# A nanobody against an SRPBCC family protein from Breznakia

The site on this SRPBCC family protein from Breznakia posed a problem of mixed chemistry. Aromatic and aliphatic side chains from helices, strands and loops lay close beside lysines, so a binder had to cover an oily surface while accommodating positive charge.

Target sequence: MAKVSIKQSVSCDIKDVWDVLLAVDKYPTWRSDVEKVEVVSDQVFIEYAKGGIATTFTVCVKDACTRWEFDIDNKMIQGHWVGLLKDKRSHTELEFTEDITPKKWYMKPFVKSFLMKTQKQFMADLVAYIK

Starting nanobody sequence: QVQLVESGGGSVQAGGSLRLSCVASGDISSILHMGWFRQAPGKEREGVAALWRGGGSTYYADSVKGRFTVSLDNAKNTVYLQMNSLKPEDTALYYCAAGVNLTDDVLSARSYDYWGQGTQVTVSA

The two are predicted to dock like this:
């Protein structure tokens, strides 16, 4: 299991940041690593990566403008993501924490560096989008 | 950024052997899997052989199983393709590729982010 937390301050209203995060069907328009999103239900969506792998996300916590959590599953990994948002009046503080466990033994040496890379890319794409 | 440089192509008679090499440089730590692809004139590019850098199984197109072997020297950041019992239909431009993302199909070109310029293999009847 690998676990990574990333913190970021953004000069954007917390409600606007929240709305961007929850609009999962719009991820292909601003996330560099997502080709398509399929919304299955209020609690389940599927991301299709540009490499073709499909990842299922199952929402387990959704506290408006405060906390969003989901389980992650695909053929190669399983994991969990926690997004925390805090209103600081002049800016919004973000803290995203993700853990993943590889399903294949040969991924074990690379899983942490992969997680760090994907978390940084997600945050960079988000910041670029919300300005 | 990852750079890939192939070598080892050439001309050989049917039944012969060649060994292709591909040296990776740049952001090596980002590479999860590597593979060989080929494209013959008038045909689509097809996956030939692939592997994950961490080990495990090797993967082959049905048309090359038992004749080709893919291997990796992690210390040299070099992937090899040993091609035995070559046939005229193996004639193609062979590309080395590296992927930095998860995939459930390492023989699909869509799974790859970086490509070499290719090395020509020509097999005479």
């Amino acid at each position: 299991m690998a676990k990574v937390s990333i913190k970021q301050s953004v000069s954007c209203d917390i409600k606007d940041v929240w709305d961007v995060l929850l609009a999962v069907d719009k991820y292909p328009t601003w996330r560099s690593d997502v080709e398509k999103v399929e919304v299955v239900s209020d609690q389940v969506f599927i991301e299709y990566a540009k490499g073709g792998i499909a990842t299922t996300f199952t929402v387990c916590v959704k506290d408006a403008c405060t906390r969003w959590e989901f389980d992650i599953d695909n053929k190669m990994i399983q994991g969990h993501w926690v997004g925390l948002l805090k209103d600081k009046r002049s800016h919004t503080e973000l803290e995203f924490t993700e853990d993943i466990t590889p399903k294949k033994w040969y991924m074990k040496p690379f899983v942490k560096s992969f997680l760090m890379k994907t978390q940084k890319q997600f945050m960079a794409d988000l910041v670029a989008y919300i300005k | 950024q990852v750079q890939l440089v192939e070598s080892g192509g050439g001309s050989v008679q049917a039944g012969g052997s060649l060994r292709l090499s591909c040296v990776a440089s740049g952001d090596i730590s980002s590479i999860l899997h590597m593979g060989w692809f080929r494209q013959a004139p008038g045909k689509e590019r097809e996956g030939v052989a692939a592997l994950w850098r961490g080990g495990g199984s090797t993967y082959y197109a049905d048309s090359v199983k038992g004749r080709f072997t893919v291997s990796l020297d992690n210390a040299k950041n070099t992937v090899y393709l040993q091609m035995n019992s070559l046939k005229p239909e193996d004639t193609a431009l062979y590309y080395c590729a590296a992927g930095v993302n998860l995939t459930d199909d390492v023989l699909s070109a869509r799974s790859y982010d970086y490509w070499g310029q290719g090395t020509q293999v020509t097999v005479s009847a």

Residues are numbered sequentially along each chain, not by an antibody scheme. Every structure and every effect on binding was computed, not measured. Each round mutated the parent sequence, meaning the best nanobody so far, and was compared with it.

## Charged and polar contacts

Round 1 combined R53H in CDR2 with N101H in CDR3. The binder's R53 had rested on target F110, and its N101 had hydrogen-bonded to target K117. Predicted binding was much weaker, and the pair was dropped. No reliable pose emerged. Histidine may have lacked arginine's reach or asparagine's bonding geometry, but the two effects could not be separated.

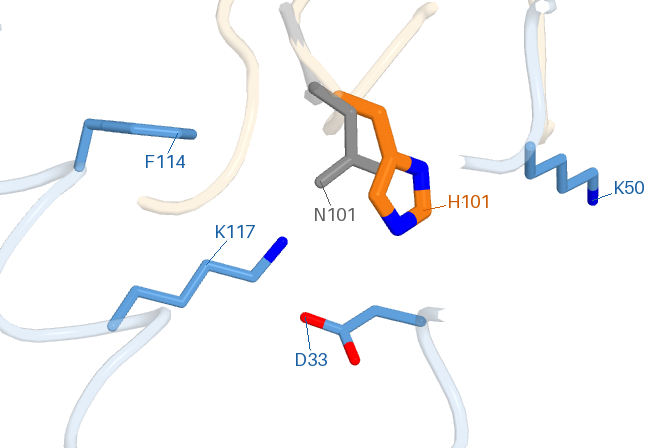
N101H near target D33, K50, F114 and K117, with the old side chain gray, the new one orange and the target's residues blue. Throughout, dashed lines are the polar contacts of just the one model drawn; the text follows the consensus of the predictions, so the two can differ.

In round 2, R110H replaced a CDR3 arginine that formed a salt bridge with target E35. The variant ranked lower and was not kept. Histidine only grazed target G51, and the bond from binder N101 to K117 disappeared, although binder W52 gained one to target Y106. In this background, a shorter, mostly neutral side chain apparently could not replace the ion pair.

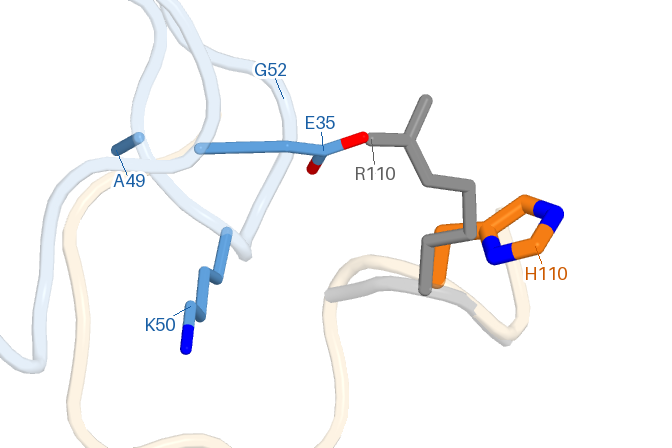
R110H near target E35, A49, K50 and G52.

Round 3 paired G54S with D104I. The CDR2 glycine had brushed target W105, Y106 and F110, while the CDR3 aspartate lay against target K75 in a salt bridge. Together they were predicted to be very harmful, and the starting sequence remained the parent. The complex could not be placed reliably. Isoleucine cannot pair with a lysine's charge, though crowding by the serine may also have contributed.

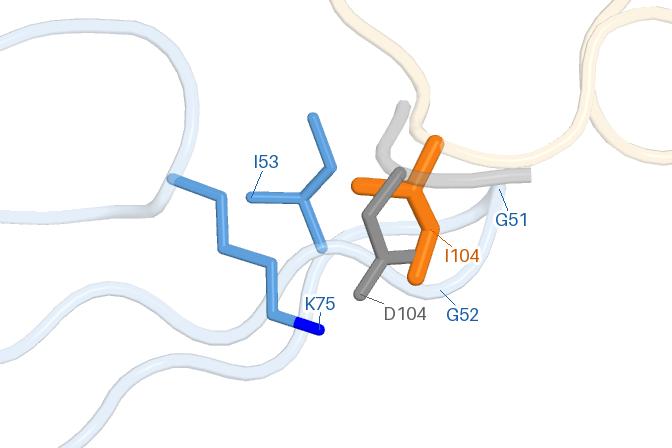
D104I near target G51, G52, I53 and K75.

## The helix around target K117

Round 4 introduced S30F in CDR1 and S108R in CDR3, where neither serine had made steady contact with the target. This variant was expected to be a stronger binder and became the parent sequence. F30 settled against target S113 and K117, R108 hydrogen-bonded to the backbone of target G51, and binder R110 gained a bond to the backbone of target K50. Two idle positions had been put to use, and either or both could have supplied the gain.

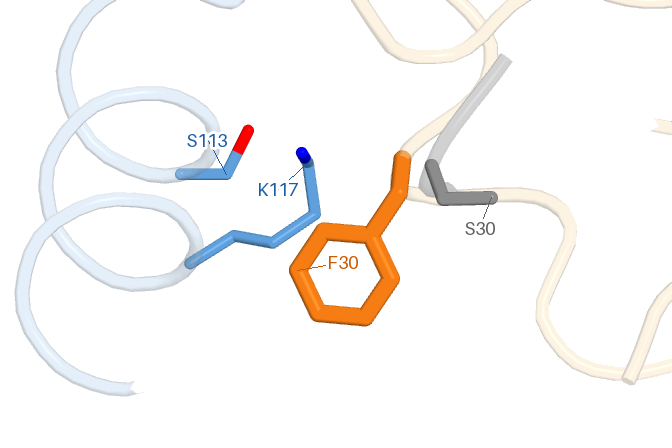
S30F beside target S113 and K117.

Round 5 tested V100Y in CDR3, where valine had packed against target K117 and bonded to it through the backbone. The mutation was predicted to strengthen binding and was carried forward. Tyrosine lay against both K117 and target T118. Binder L102 reached target I53, and binder T103 bonded to the target's G51 backbone, while binder L32 and W52 left target M107 and N101 lost its bond to K117. A lysine's long hydrocarbon stem offers a good seat for an aromatic ring, which may explain the gain, although the neighbouring contacts shifted too.

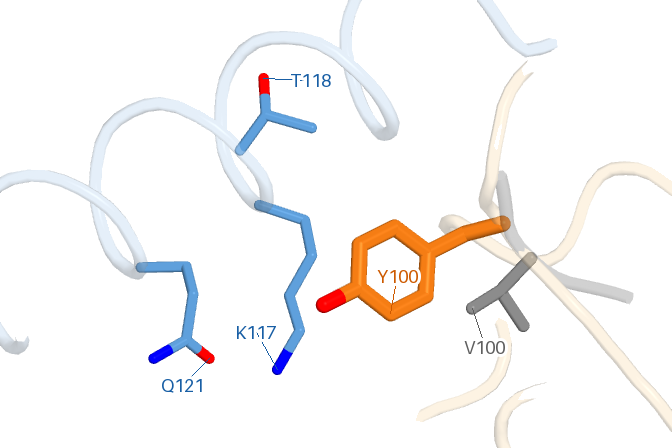
V100Y near target K117, T118 and Q121.

## CDR2 and the contacts around it

In round 6, R53I replaced the arginine that lay on target F110. The variant ranked far lower and was discarded. It had no dependable pose, so hydrophobic character alone was evidently insufficient. Arginine can lay its long chain and flat, charged tip over an aromatic ring, which a short, branched isoleucine probably could not imitate.

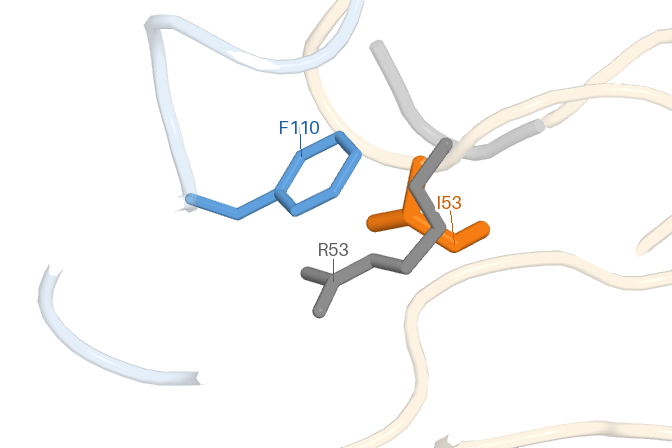
R53I beside target F110.

Round 7 joined W52Q with R108Y. The tryptophan had covered target M76 and Y106, and the arginine had bonded to the target's G51 backbone. The pair was predicted to be harmless but no improvement, so the parent stood. Q52 retained only Y106, and Y108 leaned on G51. Among other shifts, binder S29 and N101 found hydrogen bonds to target S113 and the K50 backbone, respectively. Both positions seemed tolerant, although gains may have masked losses.

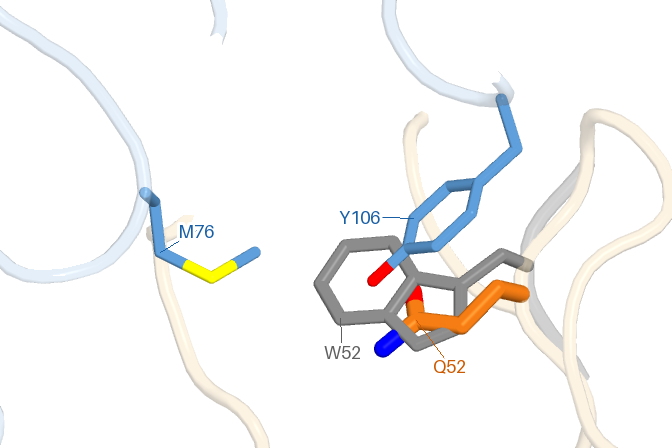
W52Q near target M76 and Y106.

Round 8 brought F30S together with G54N. The phenylalanine had lain across target S113 and K117, and the glycine had lightly touched target W105, Y106 and F110. Predicted binding fell sharply, and neither mutation was retained. S30 contacted only K117 and N54 packed against F110, while several CDR3 contacts loosened. Loss of the ring was a plausible cause, but so was adding a side chain to a tight CDR2 turn.

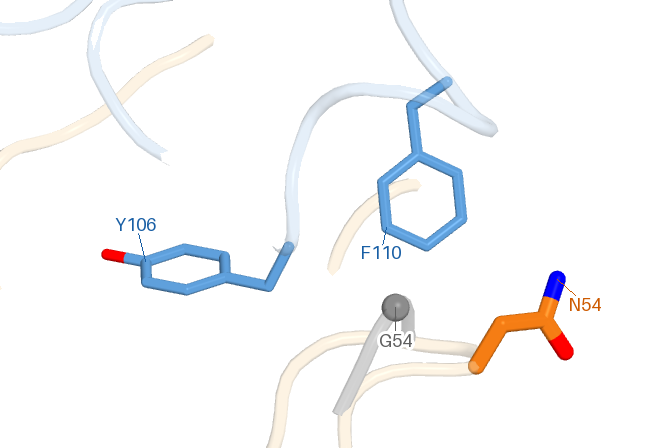
G54N near target Y106 and F110.

Round 9 tested D104Y alone, at the aspartate paired with target K75. The result was expected to be a far weaker binder and was set aside. No trustworthy pose was found. As with isoleucine earlier, a neutral, bulkier residue had replaced the acid, suggesting that this lysine was best met by a compact negative charge.

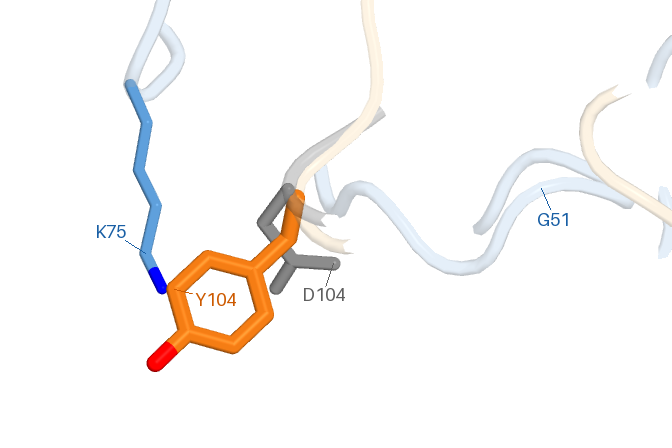
D104Y, laid onto the earlier design's pose, near target G51 and K75.

In round 10, S29Y in CDR1 accompanied G55F in CDR2. The serine had skimmed target F110 and S113, and the glycine target W105 and Y106. The combination was predicted to weaken binding greatly and was rejected. Y29 hardly met S113, while F55 did pack against W105. That new aromatic contact may have come at the price of a loop shape that needed glycine, though the tyrosine could equally have been responsible.

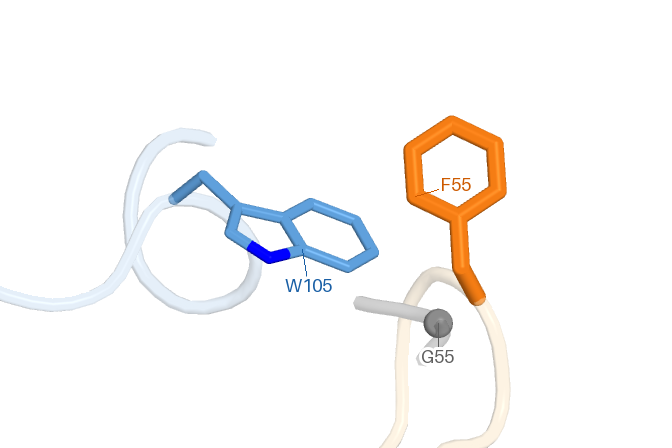
G55F beside target W105.

## CDR1 and CDR3 on either side of target F114

Round 11 combined F30S with R110D. The ring had rested on target S113 and K117, while the arginine had bridged to target E35 and bonded to the target's K50 backbone. This design ranked much lower, leaving the parent unchanged. S30 still touched both helix residues, but D110 merely brushed K50 and G51. Serine presumably covered far less surface than the ring, and its cost could not be separated from that of the charge reversal.

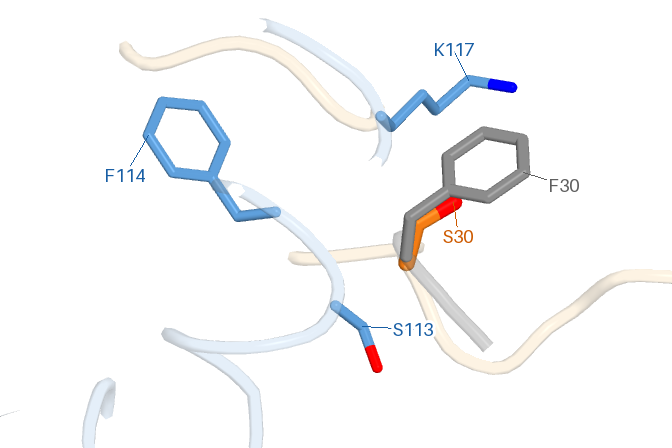
F30S near target S113, F114 and K117.

Round 12 made two CDR3 mutations, L102M and D104T. Leucine had sat among target I53, M76, I77, M107 and F114, and aspartate had paired with target K75. Predicted binding was weaker, so both were dropped. Methionine preserved the leucine's contacts and added target N74, whereas threonine scarcely reached K75. The missing salt bridge was the likelier cause, consistent with the other substitutions at binder position 104.

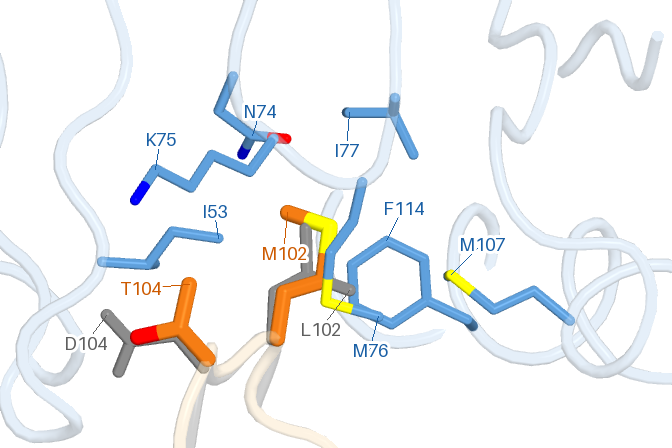
L102M and D104T among target I53, N74, K75, M76, I77, M107 and F114.

In round 13, F30K alone replaced the ring that lay on target S113 and K117. It was predicted to be strongly harmful and was not adopted. The new lysine made only glancing contact with K117. It probably both lost the ring's packing surface and brought like charges together.

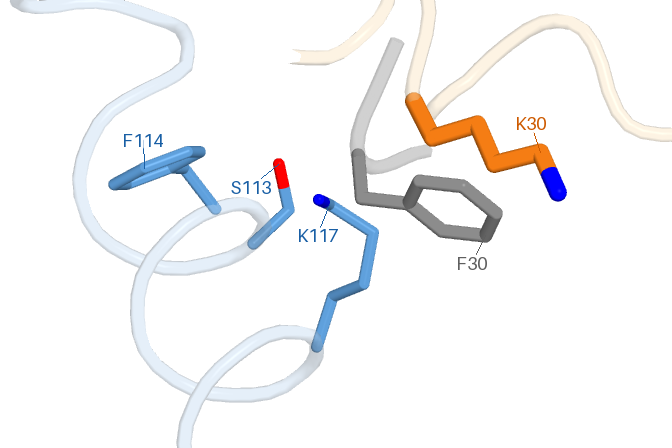
F30K near target S113, F114 and K117.

Round 14 examined S29H, at the serine on the fringe of target F110 and S113. The variant ranked below the parent and was abandoned. Histidine touched the same residues just as lightly, while binder Y100 left target T118 and binder L32 regained target M107. These small shifts did not clearly explain the decline.

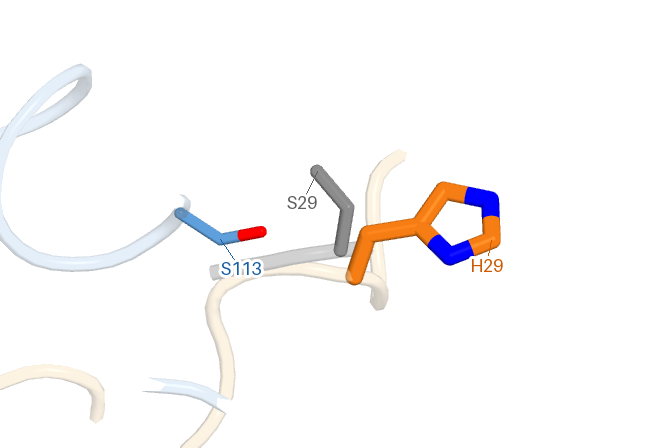
S29H beside target S113.

Round 15 applied L102G to the leucine nestled among target I53, M76, I77, M107 and F114. The expected result was a much weaker binder, and the leucine stayed. The variant lacked a credible pose. Glycine would have emptied the hydrophobic pocket and made CDR3 more flexible, which pointed to this side chain as an anchor.

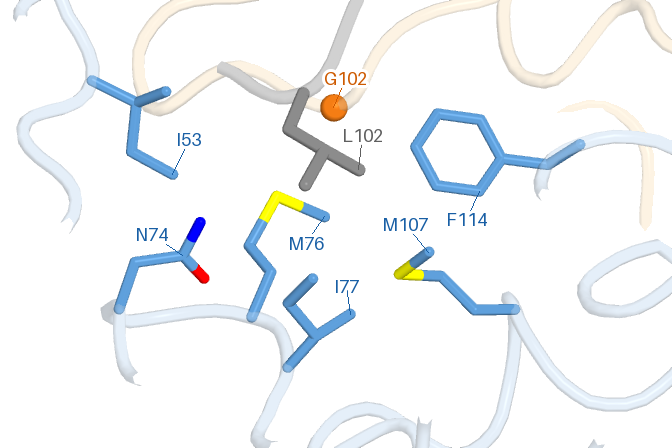
L102G, laid onto the earlier design's pose, among target I53, N74, M76, I77, M107 and F114.

In round 16, F30L put an aliphatic side chain in place of the ring on target S113 and K117. The mutation was predicted to weaken binding, and phenylalanine was retained. Leucine reached the same partners, but binder T103 and R110 lost their bonds to the target backbone. The penalty was milder than with lysine, suggesting that hydrophobicity helped here and that a broad, flat ring helped more.

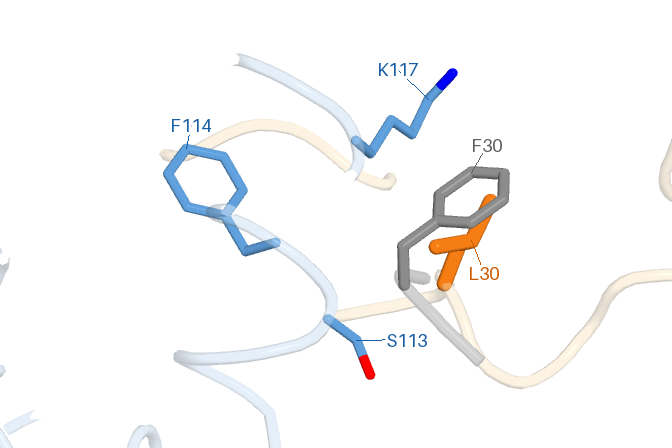
F30L near target S113, F114 and K117.

## The hydrophobic face around target M107

Round 17 tested W52F, where tryptophan had covered target M76 and Y106. Predicted binding was essentially unchanged, and the parent was kept. F52 held on to Y106 alone, while binder Y100 gained target F114 and binder L102 left target M107. As with glutamine earlier, the contact with M76 appeared dispensable.

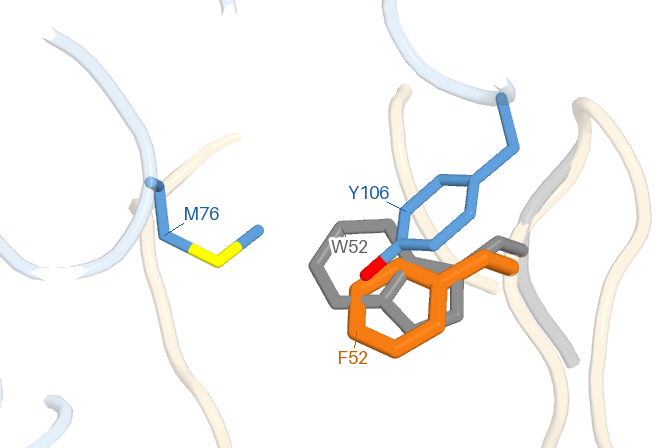
W52F near target M76 and Y106.

Round 18 paired L32F in CDR1 with R110E. Leucine had packed against target F110 and F114, and arginine had engaged target E35 and the K50 backbone. The pair was predicted to be helpful and became the new parent sequence. F32 spread over target M107, F110, V111 and F114, while E110 only skirted K50 and G51. Binder F30 and Y100 also closed onto F114, and binder S29 bonded to target S113, although a few CDR3 contacts were lost. Fuller hydrophobic packing plausibly outweighed the missing salt bridge, but neither mutation was tested alone.

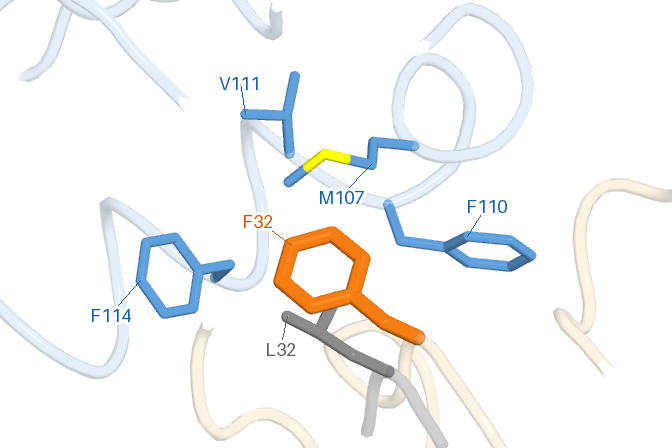
L32F against target M107, F110, V111 and F114.

## What the site favors

The best design was that of round 18, carrying S30F, L32F, V100Y, S108R and R110E. It ranked far above the starting nanobody, and its interface was predicted with confidence.

Final nanobody sequence: QVQLVESGGGSVQAGGSLRLSCVASGDISFIFHMGWFRQAPGKEREGVAALWRGGGSTYYADSVKGRFTVSLDNAKNTVYLQMNSLKPEDTALYYCAAGYNLTDDVLRAESYDYWGQGTQVTVSA

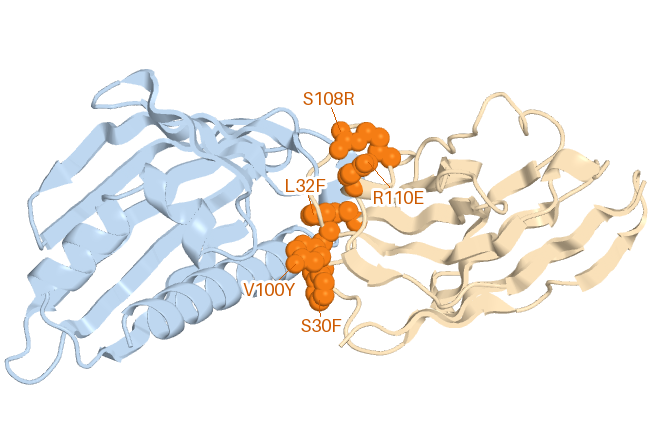
The whole final complex, with the target pale blue, the binder pale orange and the side chains that differ from the start as orange spheres.

The predictions favored a hydrophobic cluster around target F114. Aromatic rings at binder positions 30 and 100 flanked target K117, and the best design placed another at 32, over target M107, F110 and V111. Position 102 called for a substantial nonpolar side chain, such as leucine, among target I53, M76 and I77. Around this core, the predictions preferred arginine at binder 53 against target F110 and aspartate at binder 104 against target K75.

Binder positions 52 and 108 appeared more forgiving. Position 110 depended on context, since histidine alone ranked lower than arginine, yet the best design carried glutamate. The predictions argued against emptying position 102, removing the charge at 104, replacing R53, putting a small or positive residue at 30, or enlarging S29. Variants that replaced the CDR2 glycines at 54 or 55 also ranked far lower, though always alongside another mutation.